Interviewer: This site on a PIN domain-containing protein from Acidobacteriaceae mixes charged side chains, hydrophobic patches and exposed backbone. How does an antibody Fv cover the greasy parts while finding partners for the polar groups it buries?

The target sequence is: MIVVIDTNVWISALQFAKGRGTPVMALEKAMSEDVIASCDEINAEIVRVLTEKFSWEQQRVKAALRTILARGIHIAIRGTVKICRDPGDDMFLECSALAGADLLVAGDKDLLTLGAYRGTRIVTPAEYLHFK

The starting design is: VH: QVQLVESGGGLVQPGRSLRLSCAASGFTISSDIMHWVRQVPGKGLEWVSGIYGKGNVAVYADFVKGRFTIARDNAKNSLFLQMNSLRAEDTALYYCAKPYDLDTELEGNIDVWGQGTTVTVSS VL: AIQMTQSPSSLSASVGDRVTITCRTSQTEFSQLNWYQQKPGKAPKLLIYDEDTLASGVPSRFSGSGYGTDFTLTISSLQPEDFATYFCQQIYYSIYAFGQGTKVEIK

Backbone model:
Amino acid sequence: MIVVIDTNVWISALQFAKGRGTPVMALEKAMSEDVIASCDEINAEIVRVLTEKFSWEQQRVKAALRTILARGIHIAIRGTVKICRDPGDDMFLECSALAGADLLVAGDKDLLTLGAYRGTRIVTPAEYLHFK
Amino acid sequence: QVQLVESGGGLVQPGRSLRLSCAASGFTISSDIMHWVRQVPGKGLEWVSGIYGKGNVAVYADFVKGRFTIARDNAKNSLFLQMNSLRAEDTALYYCAKPYDLDTELEGNIDVWGQGTTVTVSS
Amino acid sequence: AIQMTQSPSSLSASVGDRVTITCRTSQTEFSQLNWYQQKPGKAPKLLIYDEDTLASGVPSRFSGSGYGTDFTLTISSLQPEDFATYFCQQIYYSIYAFGQGTKVEIK
């Protein structure tokens, strides 16, 4: 499958990896079994949150993303999707549609309430783990 | 012992098609990343295409997109490259390749190569 | 698209010489740089991955360094078996690119 992962799931998996919670297992499944699609805007948000809120060194964040995305697909978005209550969530929908993603793995309730977008199902990390 | 063996190369005229095969032994290709890489005689290496994950997601270099198709057949443990609308500049030695996989952090680094199969596109 | 330039395209050297090959790339974010060796009639072989890490079985006379857009492969004391063509490779997401190669010849 092609999967897009929202920032909350990325941050939970990277920041709290030792806890081995559902977001960690979801990111590990995506890396080993599926193909992650991402865009510059999603990557920038991950870097921003980890550096500004969790005090990661910028080099550390970039190294983690480089390693994970080595098996991923780069999507160039244009910022043309304007659907979400939070405009910052539109990028996940646009990235998913342009990638032809099967799943958007999300922790955000506004995204989850949409349920689907242009053939992409929007699922929690727990639901994603039950796929295959 | 991990081994890749390419076949299906030959001499073809421009505009025609050719199908390359790569037989894998010593491992199962079904979930691995697999690549095609080519080398023009006397010149450098060019990455052509890769296939990823259980869903067989295909990625192509810009210069071959739309003309070539990568695929794999898990029953035959084999990788394929269908090459259509061949041009003289497609003349090369074509390698099948697999990334280094002793450590998941090394995935994507090409470490296992076949011997290559030669494609010549000439009038 | 990743753009890469190796320098020099060829060089002549003697056994025991220090050899330096450079690679300049257009892509800096979320990428990995590797070095490959290819002898005539053989498939390429991974030497260095992740800018500076030796692959298994590679002699310690090989080293990699670099940051940002500029990377270097060094052979501290050239041996007879080191006469080959060397390629840098960059990985950005699932996209791969090779440098054009540097041929190292016996003087």
């Amino acid at each position: 499958m092609i999967v897009v992962i929202d920032t909350n799931v990325w941050i939970s998996a990277l920041q709290f990896a030792k806890g081995r919670g559902t977001p960690v297992m979801a990111l590990e499944k995506a890396m080993s079994e599926d193909v992650i699609a991402s865009c510059d805007e999603i990557n920038a948000e991950i870097v921003r949150v980890l550096t500004e809120k969790f005090s990661w060194e910028q080099q550390r964040v970039k190294a983690a993303l480089r390693t994970i995305l080595a098996r991923g697909i780069h999507i160039a978005i244009r910022g043309t999707v304007k659907i979400c209550r939070d405009p910052g969530d539109d990028m996940f929908l646009e990235c998913s549609a342009l990638a032809g993603a099967d799943l958007l793995v999300a922790g955000d309730k506004d995204l989850l309430t949409l349920g689907a977008y242009r053939g992409t199902r929007i699922v929690t990390p727990a639901e994603y783990l039950h796929f295959k | 012992q991990v081994q890749l063996v390419e076949s299906g190369g030959g001499l073809v005229q421009p505009g025609r098609s050719l199908r390359l095969s790569c037989a894998a032994s010593g491992f199962t290709i079904s979930s691995d990343i697999m690549h095609w890489v080519r080398q023009v005689p006397g010149k450098g290496l060019e990455w052509v295409s890769g296939i990823y994950g259980k869903g067989n997601v295909a990625v192509y270099a810009d210069f071959v997109k739309g003309r070539f198709t990568i695929a794999r057949d898990n029953a035959k443990n084999s990788l394929f490259l269908q090459m259509n609308s061949l041009r003289a500049e497609d003349t090369a030695l074509y390698y099948c390749a697999k990334p280094y996989d002793l450590d998941t952090e090394l995935e994507g680094n090409i470490d296992v190569w076949g011997q290559g199969t030669t494609v010549t596109v000439s009038s | 698209a990743i753009q890469m330039t190796q320098s020099p395209s060829s060089l002549s050297a003697s056994v025991g010489d220090r050899v330096t090959i450079t690679c300049r790339t257009s892509q800096t974010e979320f990428s990995q740089l590797n070095w490959y060796q290819q002898k005539p009639g053989k498939a390429p072989k991974l030497l260095i991955y992740d800018e500076d890490t030796l692959a298994s079985g590679v002699p310690s006379r090989f080293s990699g360094s670099g940051y940002g857009t500029d990377f270097t492969l060094t052979i501290s004391s050239l041996q007879p078996e080191d006469f080959a063509t060397y390629f840098c490779q960059q990985i950005y997401y699932s996209i791969y690119a090779f440098g054009q190669g540097t041929k190292v010849e016996i003087k």

Designer: Every structure and every effect on binding here is a computed judgment from a model of the interface, not a measurement. H: and L: mark the binder's heavy and light chains, target residues have no prefix, and numbering is sequential along each chain. Each trial mutates the best design so far, the parent sequence.

Interviewer: What happens with H:Lys54→Asn + L:Glu29→Asn?

Designer: H:Lys54 forms a salt bridge with Glu33, and L:Glu29 another with Lys62. The variant is predicted to bind far more weakly, with no reliable pose. Neutral amides probably cannot replace the charge pairs, though the two losses are not separated.

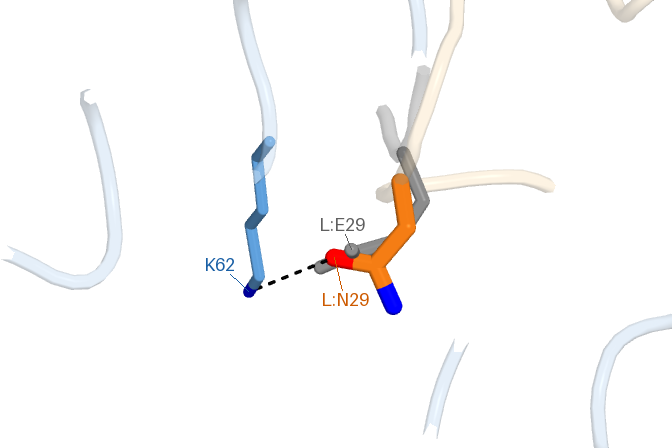
L:Glu29→Asn beside Lys62, with the old side chain gray, the new one orange and the target's residues blue. These views use one predicted model apiece and draw its polar contacts as dashes; the text follows the consensus of the predictions, so the two can differ.

Interviewer: And H:Gly55→Asp?

Designer: The glycine just grazes Met1. This mutation underperforms badly in silico, leaving the binder's placement uncertain. There may be little room for a side chain, especially an acid near Asp34.

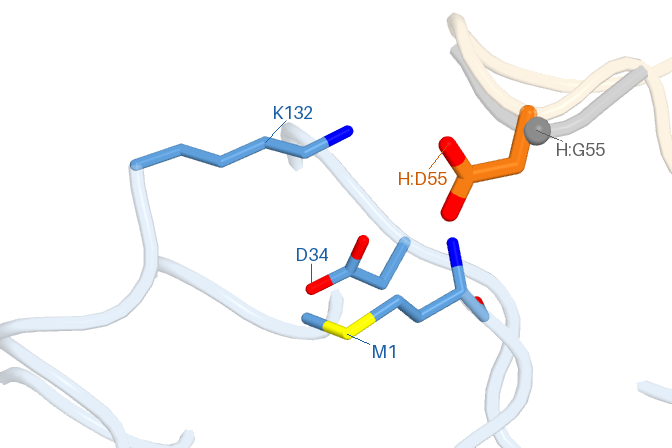
H:Gly55→Asp overlaid on the parent's pose, with Met1, Asp34 and Lys132.

Interviewer: What about H:Asp103→Ala + L:Ser94→Ala?

Designer: H:Asp103 has no consistent contact, while L:Ser94 hydrogen-bonds to the Gly72 backbone through both its backbone and its hydroxyl. The pair outperforms in silico and becomes the parent sequence. L:Ala94 keeps the backbone bond, H:Ala103 brushes Met31, Thr67 and Arg71, and H:Lys54 gains a backbone bond to Glu33. Shedding an unpaired charge may help, but neither mutation can be credited alone.

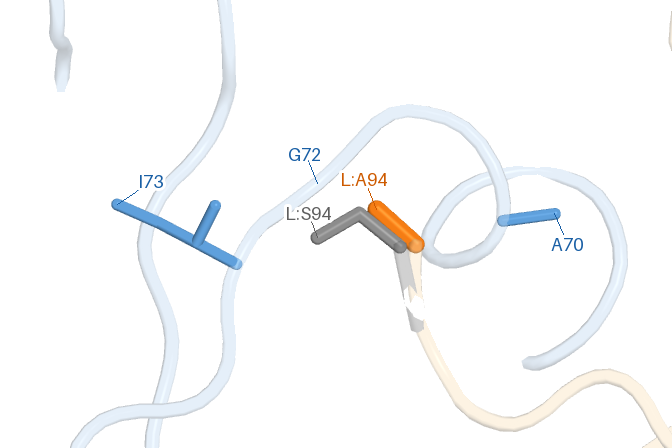
L:Ser94→Ala with Ala70, Gly72 and Ile73.

Interviewer: How does L:Glu29→Asp fare?

Designer: The glutamate pairs with Lys62. Predicted binding is about unchanged, so the parent sequence stays. Aspartate keeps the salt bridge and rests against the lysine, suggesting that charge matters more than reach.

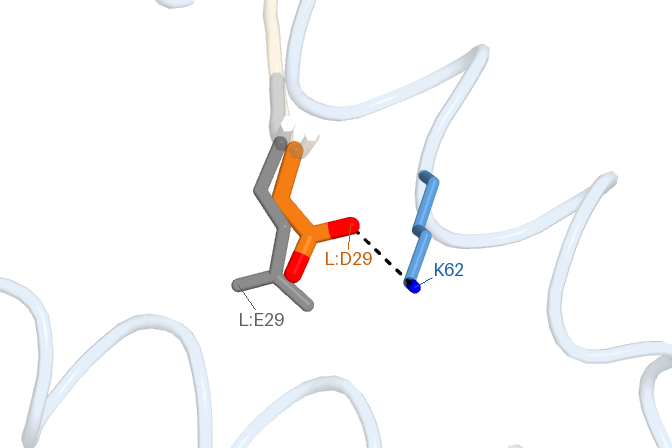
L:Glu29→Asp beside Lys62.

Interviewer: What of H:Gly55→Asp + H:Thr104→Leu?

Designer: H:Gly55 lightly touches Met1 and Glu33, and H:Thr104 skims Arg71. Binding is predicted to be far weaker, without a dependable pose. The aspartate is harmful alone in the earlier trial, so this says little about leucine.

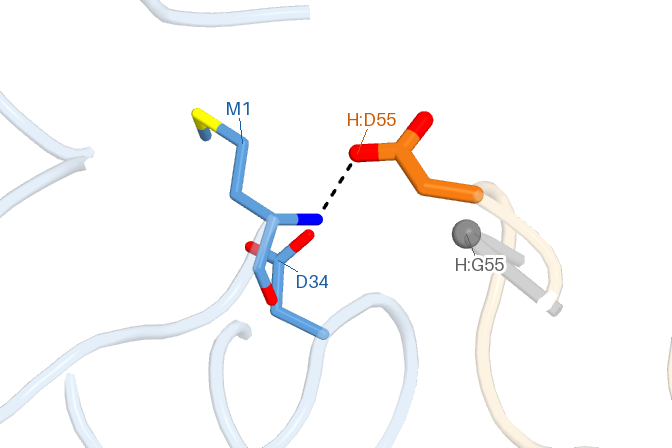
H:Gly55→Asp with Met1 and Asp34.

Interviewer: And H:Gly55→Ile + H:Thr104→Tyr?

Designer: The same light contacts are at stake. This variant underperforms heavily in silico and cannot be placed with confidence. Neither mutation adds charge, so crowding at either position is plausible.

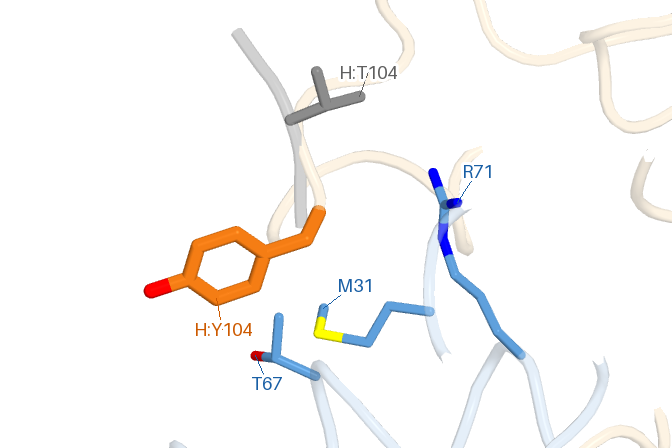
H:Thr104→Tyr overlaid on the parent's pose, with Met31, Thr67 and Arg71.

Interviewer: What does L:Gln32→Glu + L:Tyr93→Trp do?

Designer: L:Gln32 grazes Arg66 and Ala70. L:Tyr93 lies against Ser38, Leu69, Gly72, Ile73 and His74 and hydrogen-bonds to Asn43. The pair is predicted to bind much more weakly, and no clear pose emerges. Tryptophan is larger and lacks the hydroxyl, so it may not fit that niche, though the new acid could also contribute.

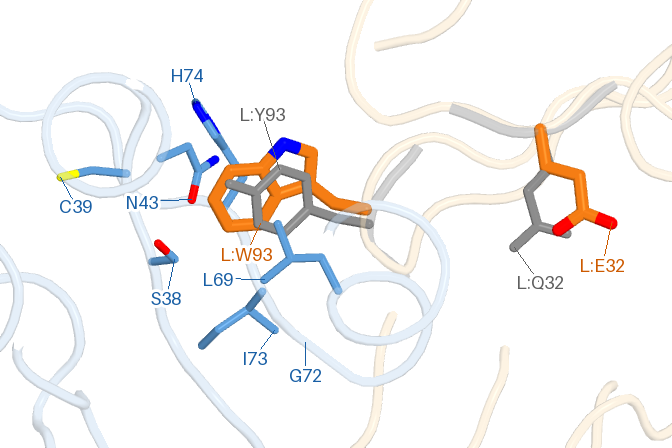
L:Tyr93→Trp + L:Gln32→Glu overlaid on the parent's pose, with Asn43, Leu69 and His74.

Interviewer: How about L:Tyr92→Asp + L:Tyr93→Phe?

Designer: L:Tyr92 leans on His74, next to L:Tyr93 in its niche. In silico the variant underperforms by a wide margin, with no trustworthy pose. Losing the ring against His74, the hydroxyl that can bond to Asn43, or both could explain it.

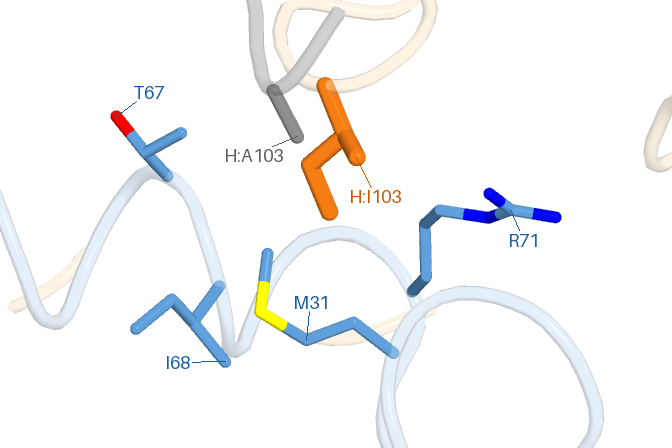
H:Ala103→Ile with Met31, Thr67, Ile68 and Arg71.

Interviewer: One trial precedes that tyrosine pair, on the same parent sequence. What does H:Ala103→Ile do?

Designer: The alanine brushes Met31, Thr67 and Arg71. The variant performs about the same in silico and is not kept. Isoleucine packs against Met31 and Arg71, and H:Tyr52 gains contacts with Arg71, but H:Lys54 loses its salt bridge to Glu33. Gains and losses may cancel, whereas the tyrosine pair removes groups that touch the target.

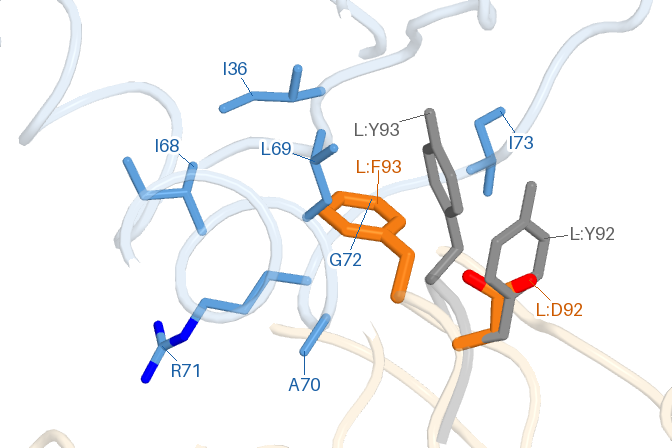
L:Tyr93→Phe + L:Tyr92→Asp overlaid on the parent's pose, with Leu69, Gly72 and Ile73.

Interviewer: What follows from H:Val57→Leu + L:Phe30→Thr?

Designer: H:Val57 sits on Ile2 and Val35, while L:Phe30 covers Asn43, Val47, Lys62, Leu65 and Arg66. Far weaker binding is predicted, with the pose unresolved. Threonine probably cannot fill the ring's space, and leucine may fit its own patch poorly.

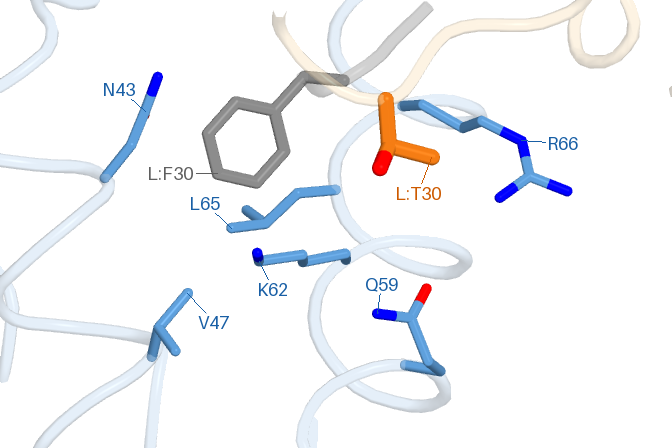
L:Phe30→Thr overlaid on the parent's pose, with Val47, Lys62 and Leu65.

Interviewer: And H:Leu102→Pro + L:Phe30→Arg?

Designer: H:Leu102 only skims Thr67, and L:Phe30 covers that same patch. The pair underperforms severely in silico and yields no reliable pose. Arginine would bring positive charge near Lys62 and Arg66, and proline may distort CDR-H3.

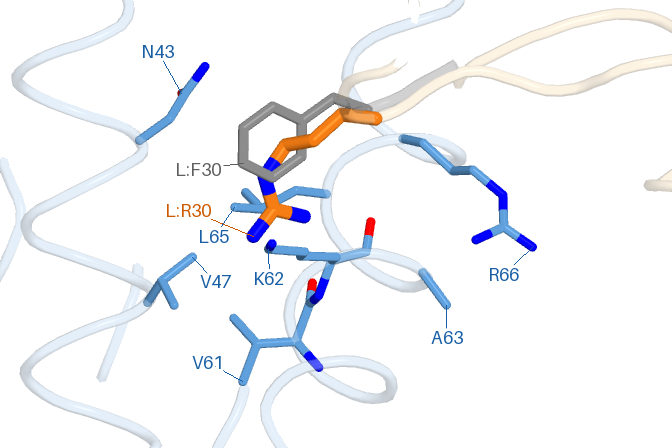
L:Phe30→Arg overlaid on the parent's pose, with Lys62, Leu65 and Arg66.

Interviewer: What about L:Tyr96→Arg?

Designer: This tyrosine makes no lasting contact with the target. The variant is predicted to bind far more tightly and becomes the parent sequence. Arginine hydrogen-bonds to the Ala70 backbone. New hydrogen bonds also join H:Gly55 to Glu33, L:Gln32 to Arg66 and L:Tyr92 to His74, although the H:Lys54 salt bridge goes. The long donor probably reaches a free carbonyl near the helix end and helps seat the whole interface.

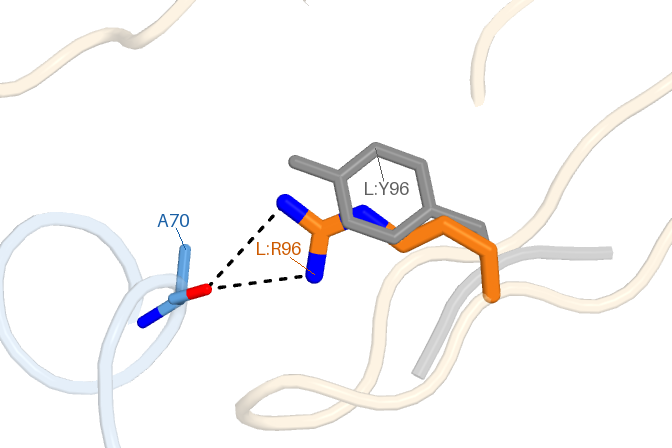
L:Tyr96→Arg beside Ala70.

Interviewer: How does H:Lys54→Glu + L:Tyr93→Leu fare?

Designer: H:Lys54 rests on Glu33 and bonds to its backbone, while L:Tyr93 fills its niche by Asn43. The variant greatly underperforms in silico, with no settled placement. Glutamate may repel Glu33, and leucine offers neither ring nor hydroxyl.

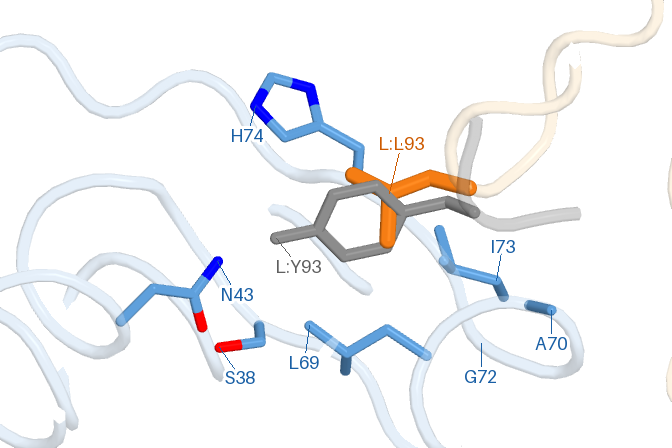
L:Tyr93→Leu overlaid on the parent's pose, with Asn43, Leu69 and His74.

Interviewer: And H:Gly55→Gln + H:Asp101→Ala?

Designer: H:Gly55 now shares a backbone hydrogen bond with Glu33, and H:Asp101 forms a salt bridge with Arg71. The pair is predicted to bind more weakly. Both interactions vanish, and glutamine merely grazes Met1, Glu33 and Asp34. New contacts from L:Ser31 and L:Glu51 to Arg66 apparently do not compensate.

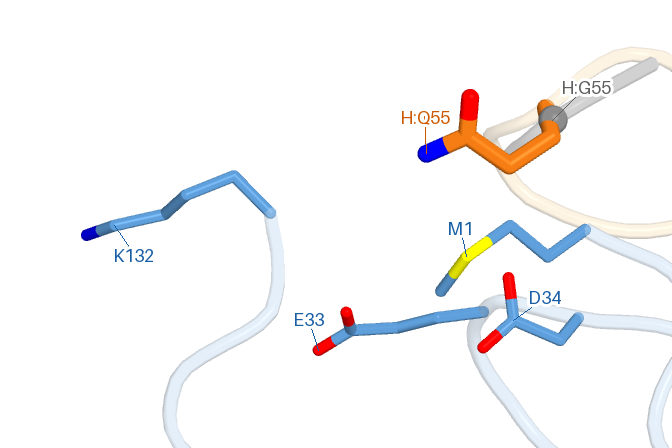
H:Gly55→Gln with Met1, Glu33 and Asp34.

Interviewer: What happens with H:Tyr52→Ile + L:Gln32→Ser?

Designer: H:Tyr52 lies against Arg71, and L:Gln32 touches Arg66 and bonds to its backbone. This pair outperforms in silico and is carried forward. Isoleucine contacts both Val35 and Arg71, while serine stays against Arg66. L:Ser31 and L:Glu51 engage Arg66, and H:Lys54 regains its salt bridge, though H:Ile33 leaves Arg71 and H:Gly55 loses its backbone bond. Smaller side chains may let the charged partners settle closer, but their separate contributions are unknown.

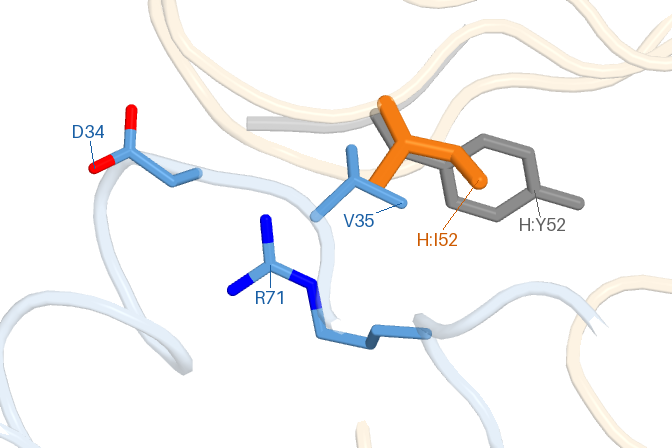
H:Tyr52→Ile with Asp34, Val35 and Arg71.

Interviewer: What of H:Asp101→Phe + L:Ala94→Pro?

Designer: H:Asp101 now only brushes Arg71, and L:Ala94 bonds backbone to backbone with Gly72. Predicted binding is far weaker, with no convincing pose. Proline lacks an amide hydrogen and restricts the backbone, so it may break that bond, though the phenylalanine could also interfere.

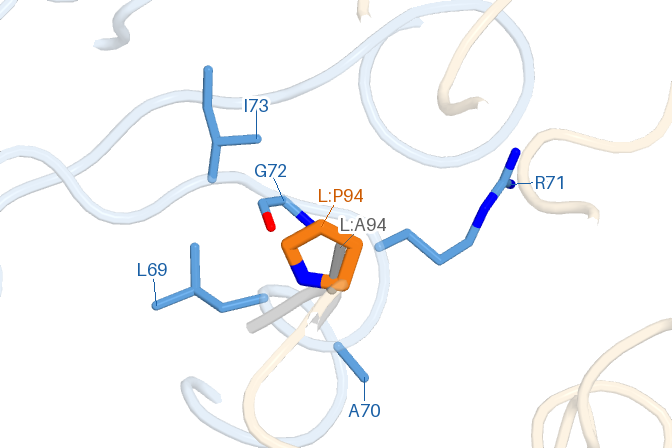
L:Ala94→Pro overlaid on the parent's pose, with Arg71, Gly72 and Ile73.

Interviewer: Which design comes out best overall?

Designer: The one carrying H:Tyr52→Ile + H:Asp103→Ala + L:Gln32→Ser + L:Ser94→Ala + L:Tyr96→Arg. It has a confidently modelled interface and is predicted to bind far more tightly than the start.

Its sequence is: VH: QVQLVESGGGLVQPGRSLRLSCAASGFTISSDIMHWVRQVPGKGLEWVSGIIGKGNVAVYADFVKGRFTIARDNAKNSLFLQMNSLRAEDTALYYCAKPYDLATELEGNIDVWGQGTTVTVSS VL: AIQMTQSPSSLSASVGDRVTITCRTSQTEFSSLNWYQQKPGKAPKLLIYDEDTLASGVPSRFSGSGYGTDFTLTISSLQPEDFATYFCQQIYYAIRAFGQGTKVEIK

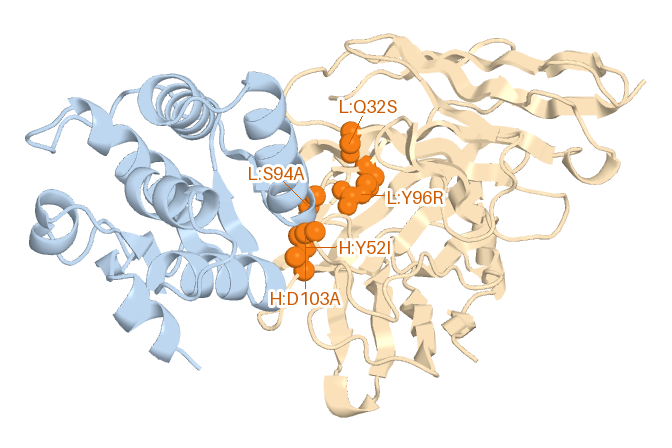
The whole final complex, with the target pale blue, the binder pale orange and side chains that differ from the start as orange spheres.

Interviewer: So what does this target want from a binder?

Designer: The predictions favor partners for its exposed backbone: arginine at L:96 for Ala70, the clearest single gain, and a small residue at L:94 whose backbone can bond to Gly72. They favor aromatics at L:Phe30, L:Tyr92 and L:Tyr93, and compact hydrophobic residues at H:Ile52 and H:Val57 over Val35, although that evidence comes from paired mutations. Around these, they favor complementary charges: either acid at L:29 for Lys62, L:Asp50 and L:Glu51 for Arg66, and H:Lys54 for Glu33. They argue against replacing H:Gly55 and, less certainly, against disturbing the three aromatics, placing an acid beside Glu33 or putting proline into the contact loops.